# Varying a minibinder against ribonuclease H

Our target is ribonuclease H from Anaeromyxobacter dehalogenans.

Target sequence: MSQARFIAFSDGSALVNPGGPGGTGYVVLDRARPAYRFGGTRWVEDGPNAVTNNRMELRAVLEALEGLPGGEAVQVISDSRYVVDALSRWIHGWRRKGWRTASGEPVLNRDLIEALDARARDLSVTYTWVRGHDGHAVNEVVDQLAQAAARGVAGPGEAEVVAALRAEAFLAGGPPAPRSSRA

Starting binder: MSIEEEIRKAFAEALKGGSTDPDDLLQAVYYVIEKFSAKLSADPNVRKIYIKVVKDVLGKRLGKLDKETNEFIAEIAREL

This is the structural model for those sequences.
Amino acid sequence: MSQARFIAFSDGSALVNPGGPGGTGYVVLDRARPAYRFGGTRWVEDGPNAVTNNRMELRAVLEALEGLPGGEAVQVISDSRYVVDALSRWIHGWRRKGWRTASGEPVLNRDLIEALDARARDLSVTYTWVRGHDGHAVNEVVDQLAQAAARGVAGPGEAEVVAALRAEAFLAGGPPAPRSSRA
Amino acid sequence: MSIEEEIRKAFAEALKGGSTDPDDLLQAVYYVIEKFSAKLSADPNVRKIYIKVVKDVLGKRLGKLDKETNEFIAEIAREL
């Protein structure tokens, strides 16, 4: 019914899957002020928690949710079916079953899934899937942030983030969002 | 063992409880992706084989591949 105060866009990338290096990217908008935050982190993990595409997607959500005030509603927008399915659907069964699959194995990426579950207890989080590379300006910026982080180079800056937020009418003063072929 | 046989064995392992619950089936899809992530990333023929196996496994367990399931499989193929 009501819109969430916060919208968080996130994306993750692994240059080599599995193995990395990987990167995260996020843009978070506080619609009430308005204010925004953006960034990304490079990840170079080995061993049982080695970088994968899906681990970077989960980390990007965790980073996007960092520091948000408790009790607030957050809409997370992701182009990962895995992220949206895991965090909006499967997590409920996993919690009841002690973080194990139907076959009895520990849930993949259990460490990150549990961390996200704990963070979501302080917030009212919903997850919305968008198709990647389908003309969503802010999703394209977070993809670029994640890829730049993974490569260890500078990504989009404030001007690009603001332009994307304006292009999708999240900030005033931008052109109307272009009509794209959707579906 | 061929790569196809390895992939089918991984699905059998993930679904060893005999579940036909769509959520369990979808979780198995991602479990097998993670198990074969290096080979899937490296070889388009392995990606094609994986999708063929997904269609077969889901079709047998669900009885048919409806529009929603085919759309899911298409999105998985795009993400690979």

All the structures and outcomes we discuss are computed predictions, and no binding has been measured.

## Trial 1: Q27L and Y30W

We begin on the binder's helix 2 with Q27L and Y30W. Q27 lies against target W90 and W94, hydrogen bonding to W94, while Y30 rests on target Y82 and W90.

Predicted binding is sharply reduced, so the starting design remains our parent, the best so far. The variant cannot be placed reliably on the target. Tryptophan may be too bulky here, but we cannot separate the two changes.

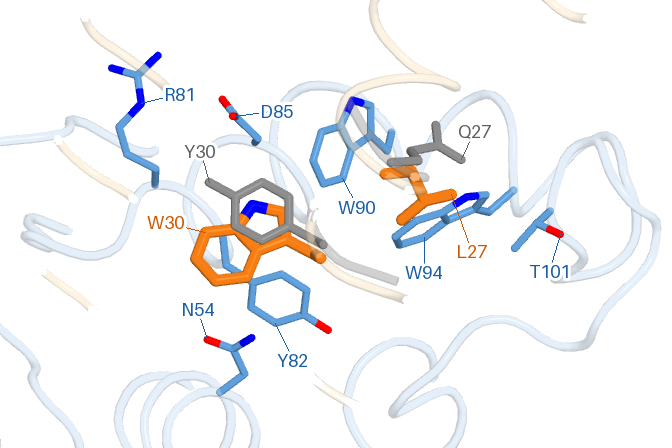
Q27L and Y30W near target Y82, W90 and W94, with old side chains gray, new ones orange and target residues blue. The close-ups each come from a single predicted structure, whose polar contacts are dashed; the discussion ignores those that don't recur across predictions.

## Trial 2: Q27M and E79Q

Now Q27M replaces that same hydrogen-bonding glutamine, and E79Q alters a helix 4 residue that grazes target D79 and R81.

Predicted binding is essentially unchanged, and the parent stays. M27 touches both target tryptophans without the hydrogen bond, while Q79 bonds to the backbone of target D79. Perhaps packing is enough at position 27, or perhaps the changes offset each other.

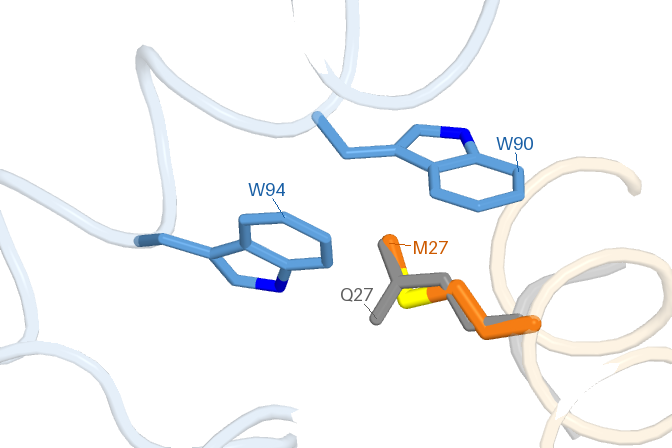
Q27M beside target W90 and W94.

## Trial 3: Q27T

Take Q27T alone, which puts a shorter, branched side chain where glutamine reaches target W90 and W94.

The variant performs about like the parent in silico and is set aside. T27 still meets both rings but forms no hydrogen bond to W94. That suggests the bond is dispensable, although neighboring contacts also rearrange.

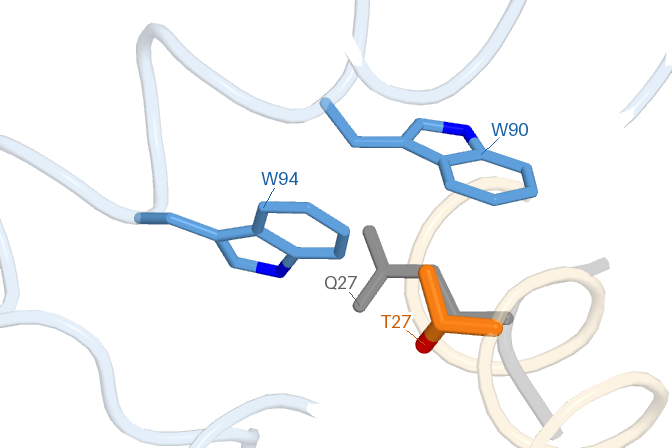
Q27T with target W90 and W94.

## Trial 4: L26Y and S41N

Next come L26Y and S41N, both on helix 2. L26 leans on target W90, and S41 hydrogen bonds to the backbone of target N17.

The modelled interaction gets stronger, and we carry both changes forward. Each new residue keeps its predecessor's partner. Elsewhere, binder Y30 gains a hydrogen bond to the backbone of target Y82, and binder E68 a salt bridge with target R89. An aromatic ring may suit W90 better than leucine does, though neither change is tested alone.

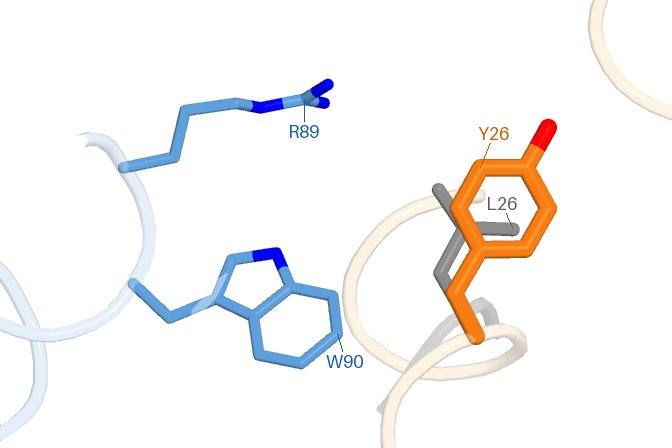
L26Y near target R89 and W90.

## Trial 5: A14I and N41S

A14I enlarges a helix 1 residue that only brushes target S103. Alongside it, N41S restores serine where asparagine bonds to the backbone of target N17.

This pair outperforms the parent in silico and takes its place. I14 lies against target E105, and its backbone hydrogen bonds to S103, while S41 keeps the bond to N17. The added reach of helix 1 is a plausible reason, but the serine could contribute too.

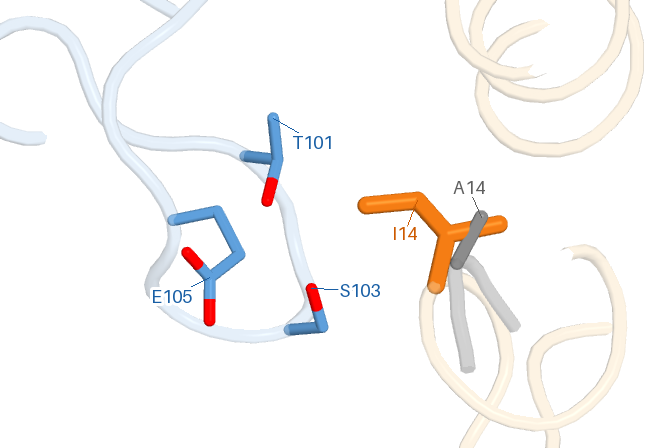
A14I beside target T101, S103 and E105.

## Trial 6: I14F and Y30F

What about I14F with Y30F? I14 contacts target S103 and E105, while Y30 sits against target Y82 and W90 and bonds to the Y82 backbone.

The modelled interaction holds roughly steady, so we keep the parent. F14 touches target T101 instead. F30 loses the hydrogen bond but rests against target R81, Y82 and W90, suggesting that the ring matters more than its hydroxyl.

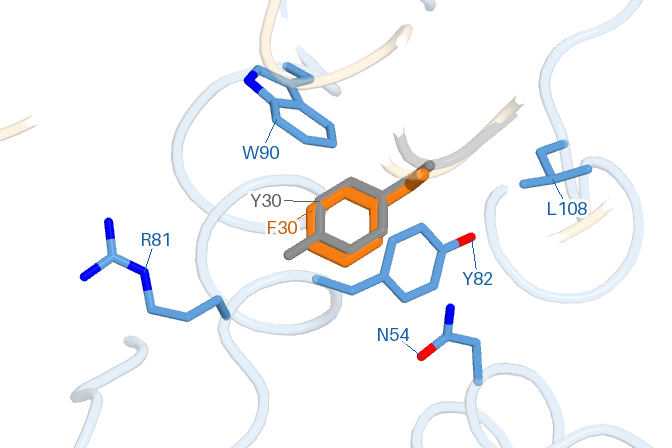
Y30F among target R81, Y82 and W90.

## Trial 7: D23Y and Y30V

Here we make D23Y and Y30V. D23, on helix 2, forms a salt bridge with target R89 and both touches and hydrogen bonds to target W90. Y30 contacts target Y82 and W90.

The variant underperforms badly in silico and is dropped. The binder shifts, with Y23 against target W90, G93 and W94, and V30 still by Y82 and W90. Losing the charge pair, the ring at position 30, or both probably removes an anchor.

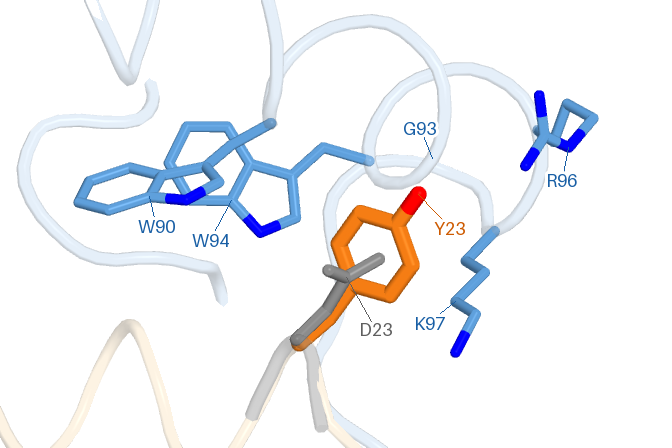
D23Y near target W90, G93 and W94, with the old binder laid onto the new pose.

## Trial 8: Q27E

Q27E preserves the shape of the glutamine that meets target W90 and W94, but adds a negative charge.

We see little difference in predicted binding, and the parent stands. E27 retains the packing and the hydrogen bond to W94, and also reaches target T101. Glutamate can accept a bond from the indole nitrogen just as glutamine can, which may help it fit.

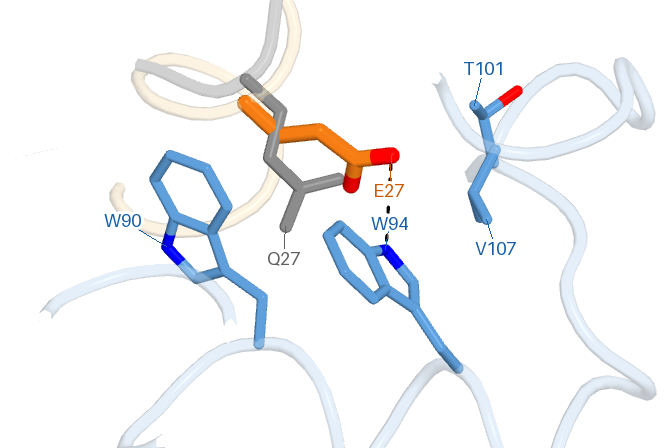
Q27E with target W90, W94 and T101.

## Trial 9: D24Y and S37T

Staying on helix 2, we try D24Y and S37T. D24 hardly reaches target A102, and S37 sits against target P18.

Predicted binding is reduced, so neither change is kept. Y24 contacts A102 and hydrogen bonds to target K97, and T37 touches target N17 and P18. However, binder I14 loses its bond to target S103, and binder A38 and F72 come away from target P18 and R81, respectively. Those losses may outweigh the local gains.

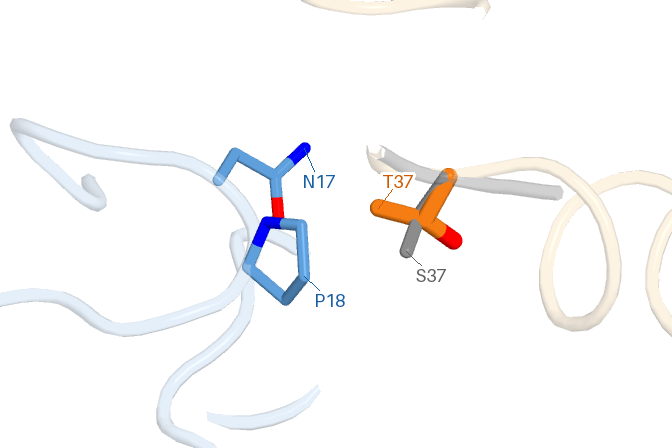
S37T beside target N17 and P18.

## Trial 10: A38M and E68Q

A38M lengthens a side chain facing target P18, while E68Q neutralizes the helix 4 glutamate paired with target R89.

The modelled interaction gets weaker, and we stay with the parent. M38 finds no partner beyond P18, and Q68 only skims R89. The lost salt bridge is a likely cost, although crowding by methionine is also possible.

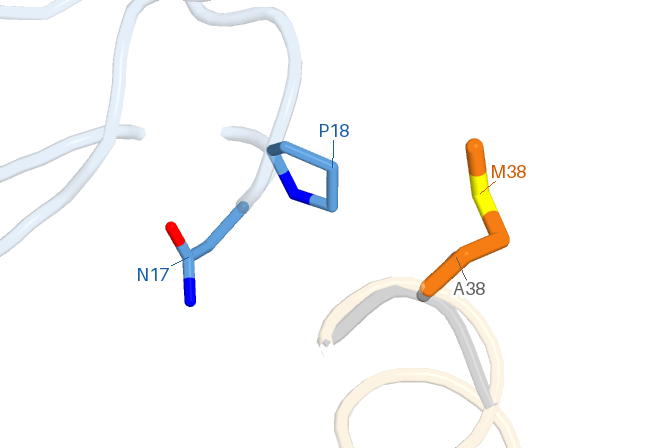
A38M near target N17 and P18.

## Trial 11: S41L and E79L

Now consider S41L and E79L. S41 bonds to the backbone of target N17, and binder E79 lies at the fringe of target D79, S80 and R81.

Predicted binding falls steeply, and the parent remains. L41 makes only glancing contact with target V16 and N17, while L79 has no lasting partner. A leucine side chain cannot hydrogen bond as serine and asparagine do, so position 41 is a reasonable suspect, though E79L may share the blame.

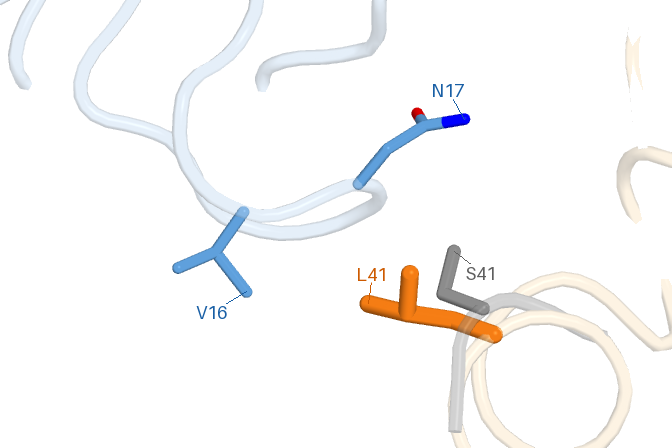
S41L with target V16 and N17.

## Trial 12: F72W

On helix 4, F72W enlarges the ring that lies against target R81.

In silico the two designs are about level, so phenylalanine stays. W72 keeps the R81 contact and hydrogen bonds to target D85, but the salt bridge from binder E68 to target R89 disappears. Gains and losses may simply cancel.

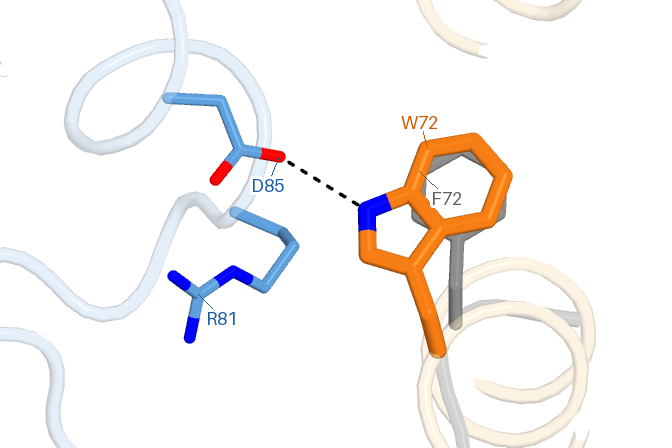
F72W beside target R81 and D85.

## Trial 13: S37L

Back on helix 2, S37L replaces the small polar residue touching target P18 with a larger, nonpolar one.

Predicted binding is improved, and this becomes the parent. L37 spreads across target N17, P18 and T52, although binder I14 loses its backbone bond to target S103. Here we can credit a single change. Leucine probably covers this patch more fully than serine or threonine, neither of which contacts T52.

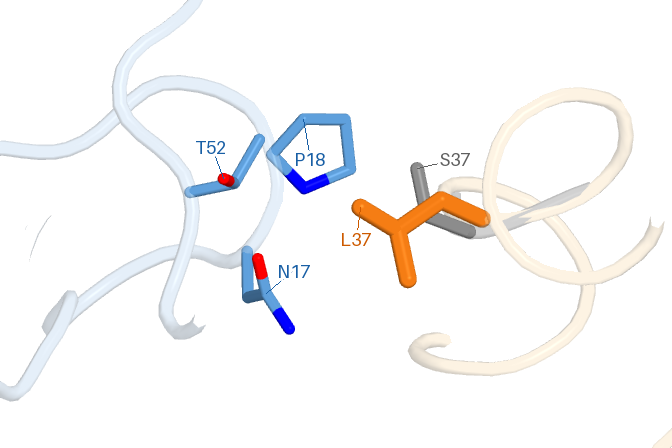
S37L among target N17, P18 and T52.

## Trial 14: Q27P

With Q27P we return to the glutamine that rests on target W90 and hydrogen bonds to target W94.

The modelled interaction gets much weaker, and we discard the change. P27 still touches both tryptophans, but the binder moves, and its D23 loses hold of target R89 and W90. Since methionine and threonine are tolerated without the W94 bond, the likelier cause is proline distorting helix 2.

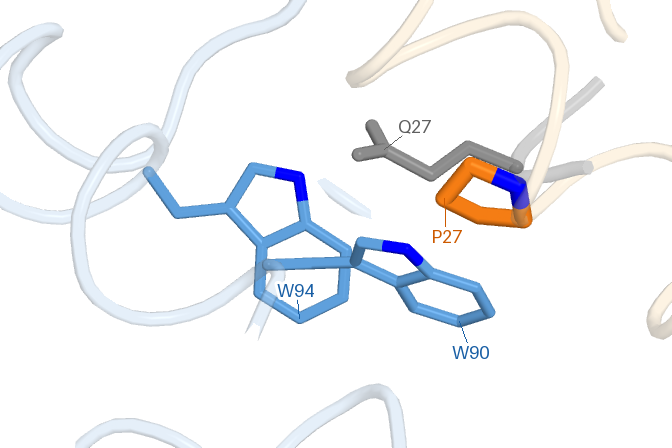
Q27P near target W90 and W94.

## Trial 15: Y31W and E34Y

Y31W and E34Y both add bulk to helix 2. Y31 contacts target T101, E105 and L108 and bonds to the backbone of target P106, while E34 touches L108.

Predicted binding hardly moves, and the parent is retained. W31 keeps only the E105 and L108 contacts, and Y34 stays on L108. This surface seems to accept different large side chains.

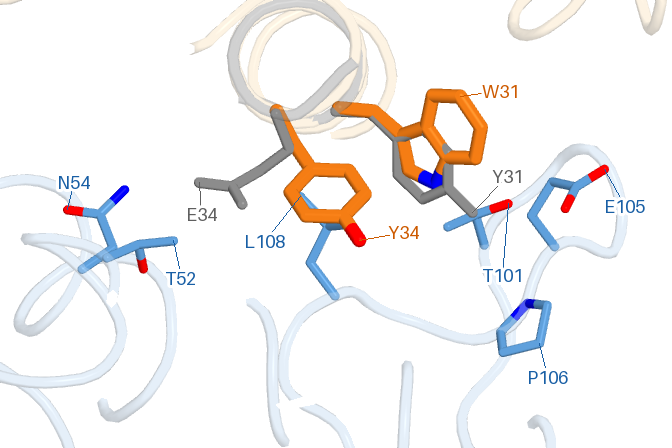
Y31W and E34Y with target T101, E105, P106 and L108.

## Trial 16: Y31N and E71S

Y31N shortens the residue spanning target T101, E105, P106 and L108. Its companion, E71S, trims a helix 4 residue that scarcely meets target R81.

This variant slightly underperforms in silico and is not kept. N31 only brushes T101 and L108, and S71 remains marginal to R81. Lost aromatic packing at position 31 could explain the small cost, though that change is not isolated.

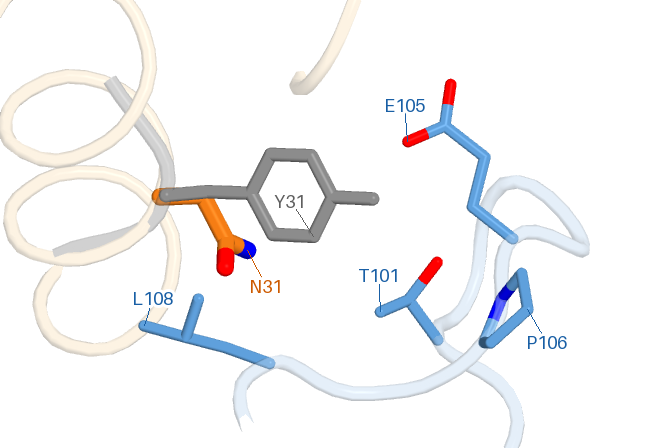
Y31N beside target T101, E105, P106 and L108.

## What the predictions favor

The best design comes from trial 13. It carries A14I, L26Y and S37L, far outperforms the start in silico, and has a confidently predicted interface.

Final binder: MSIEEEIRKAFAEILKGGSTDPDDLYQAVYYVIEKFLAKLSADPNVRKIYIKVVKDVLGKRLGKLDKETNEFIAEIAREL

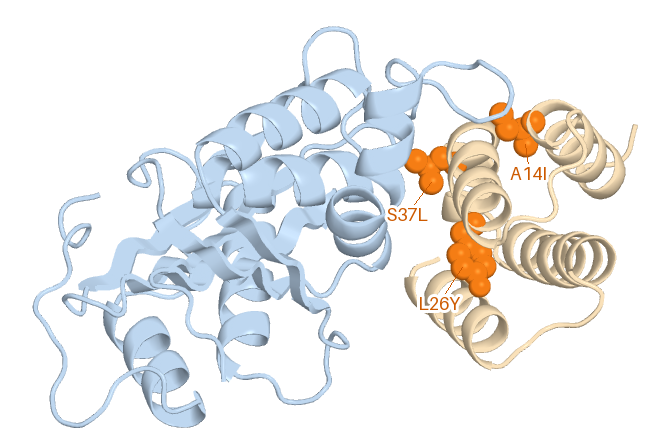
The final complex, with the target pale blue, the binder pale orange and side chains that differ from the start as orange spheres.

So what does this target want? The predictions favor a helix laid across target Y82, W90 and W94, with aspartate at binder position 23 to pair with target R89, and aromatic rings at 26 and 30. Position 27 accepts glutamine, glutamate, methionine or threonine, and a ring at 31 seems modestly helpful.

Toward target N17 and P18, they favor leucine at binder position 37, probably a small residue at 38, and a hydrogen-bonding side chain at 41. Support appears to come from binder I14 near target E105, E68 paired with target R89, and F72 against target R81.

The clearest thing to avoid is proline at 27. With less certainty, because these changes come in pairs, the predictions also disfavor tryptophan or valine at 30, leucine at 41, and removing the acidic residues that face target R89.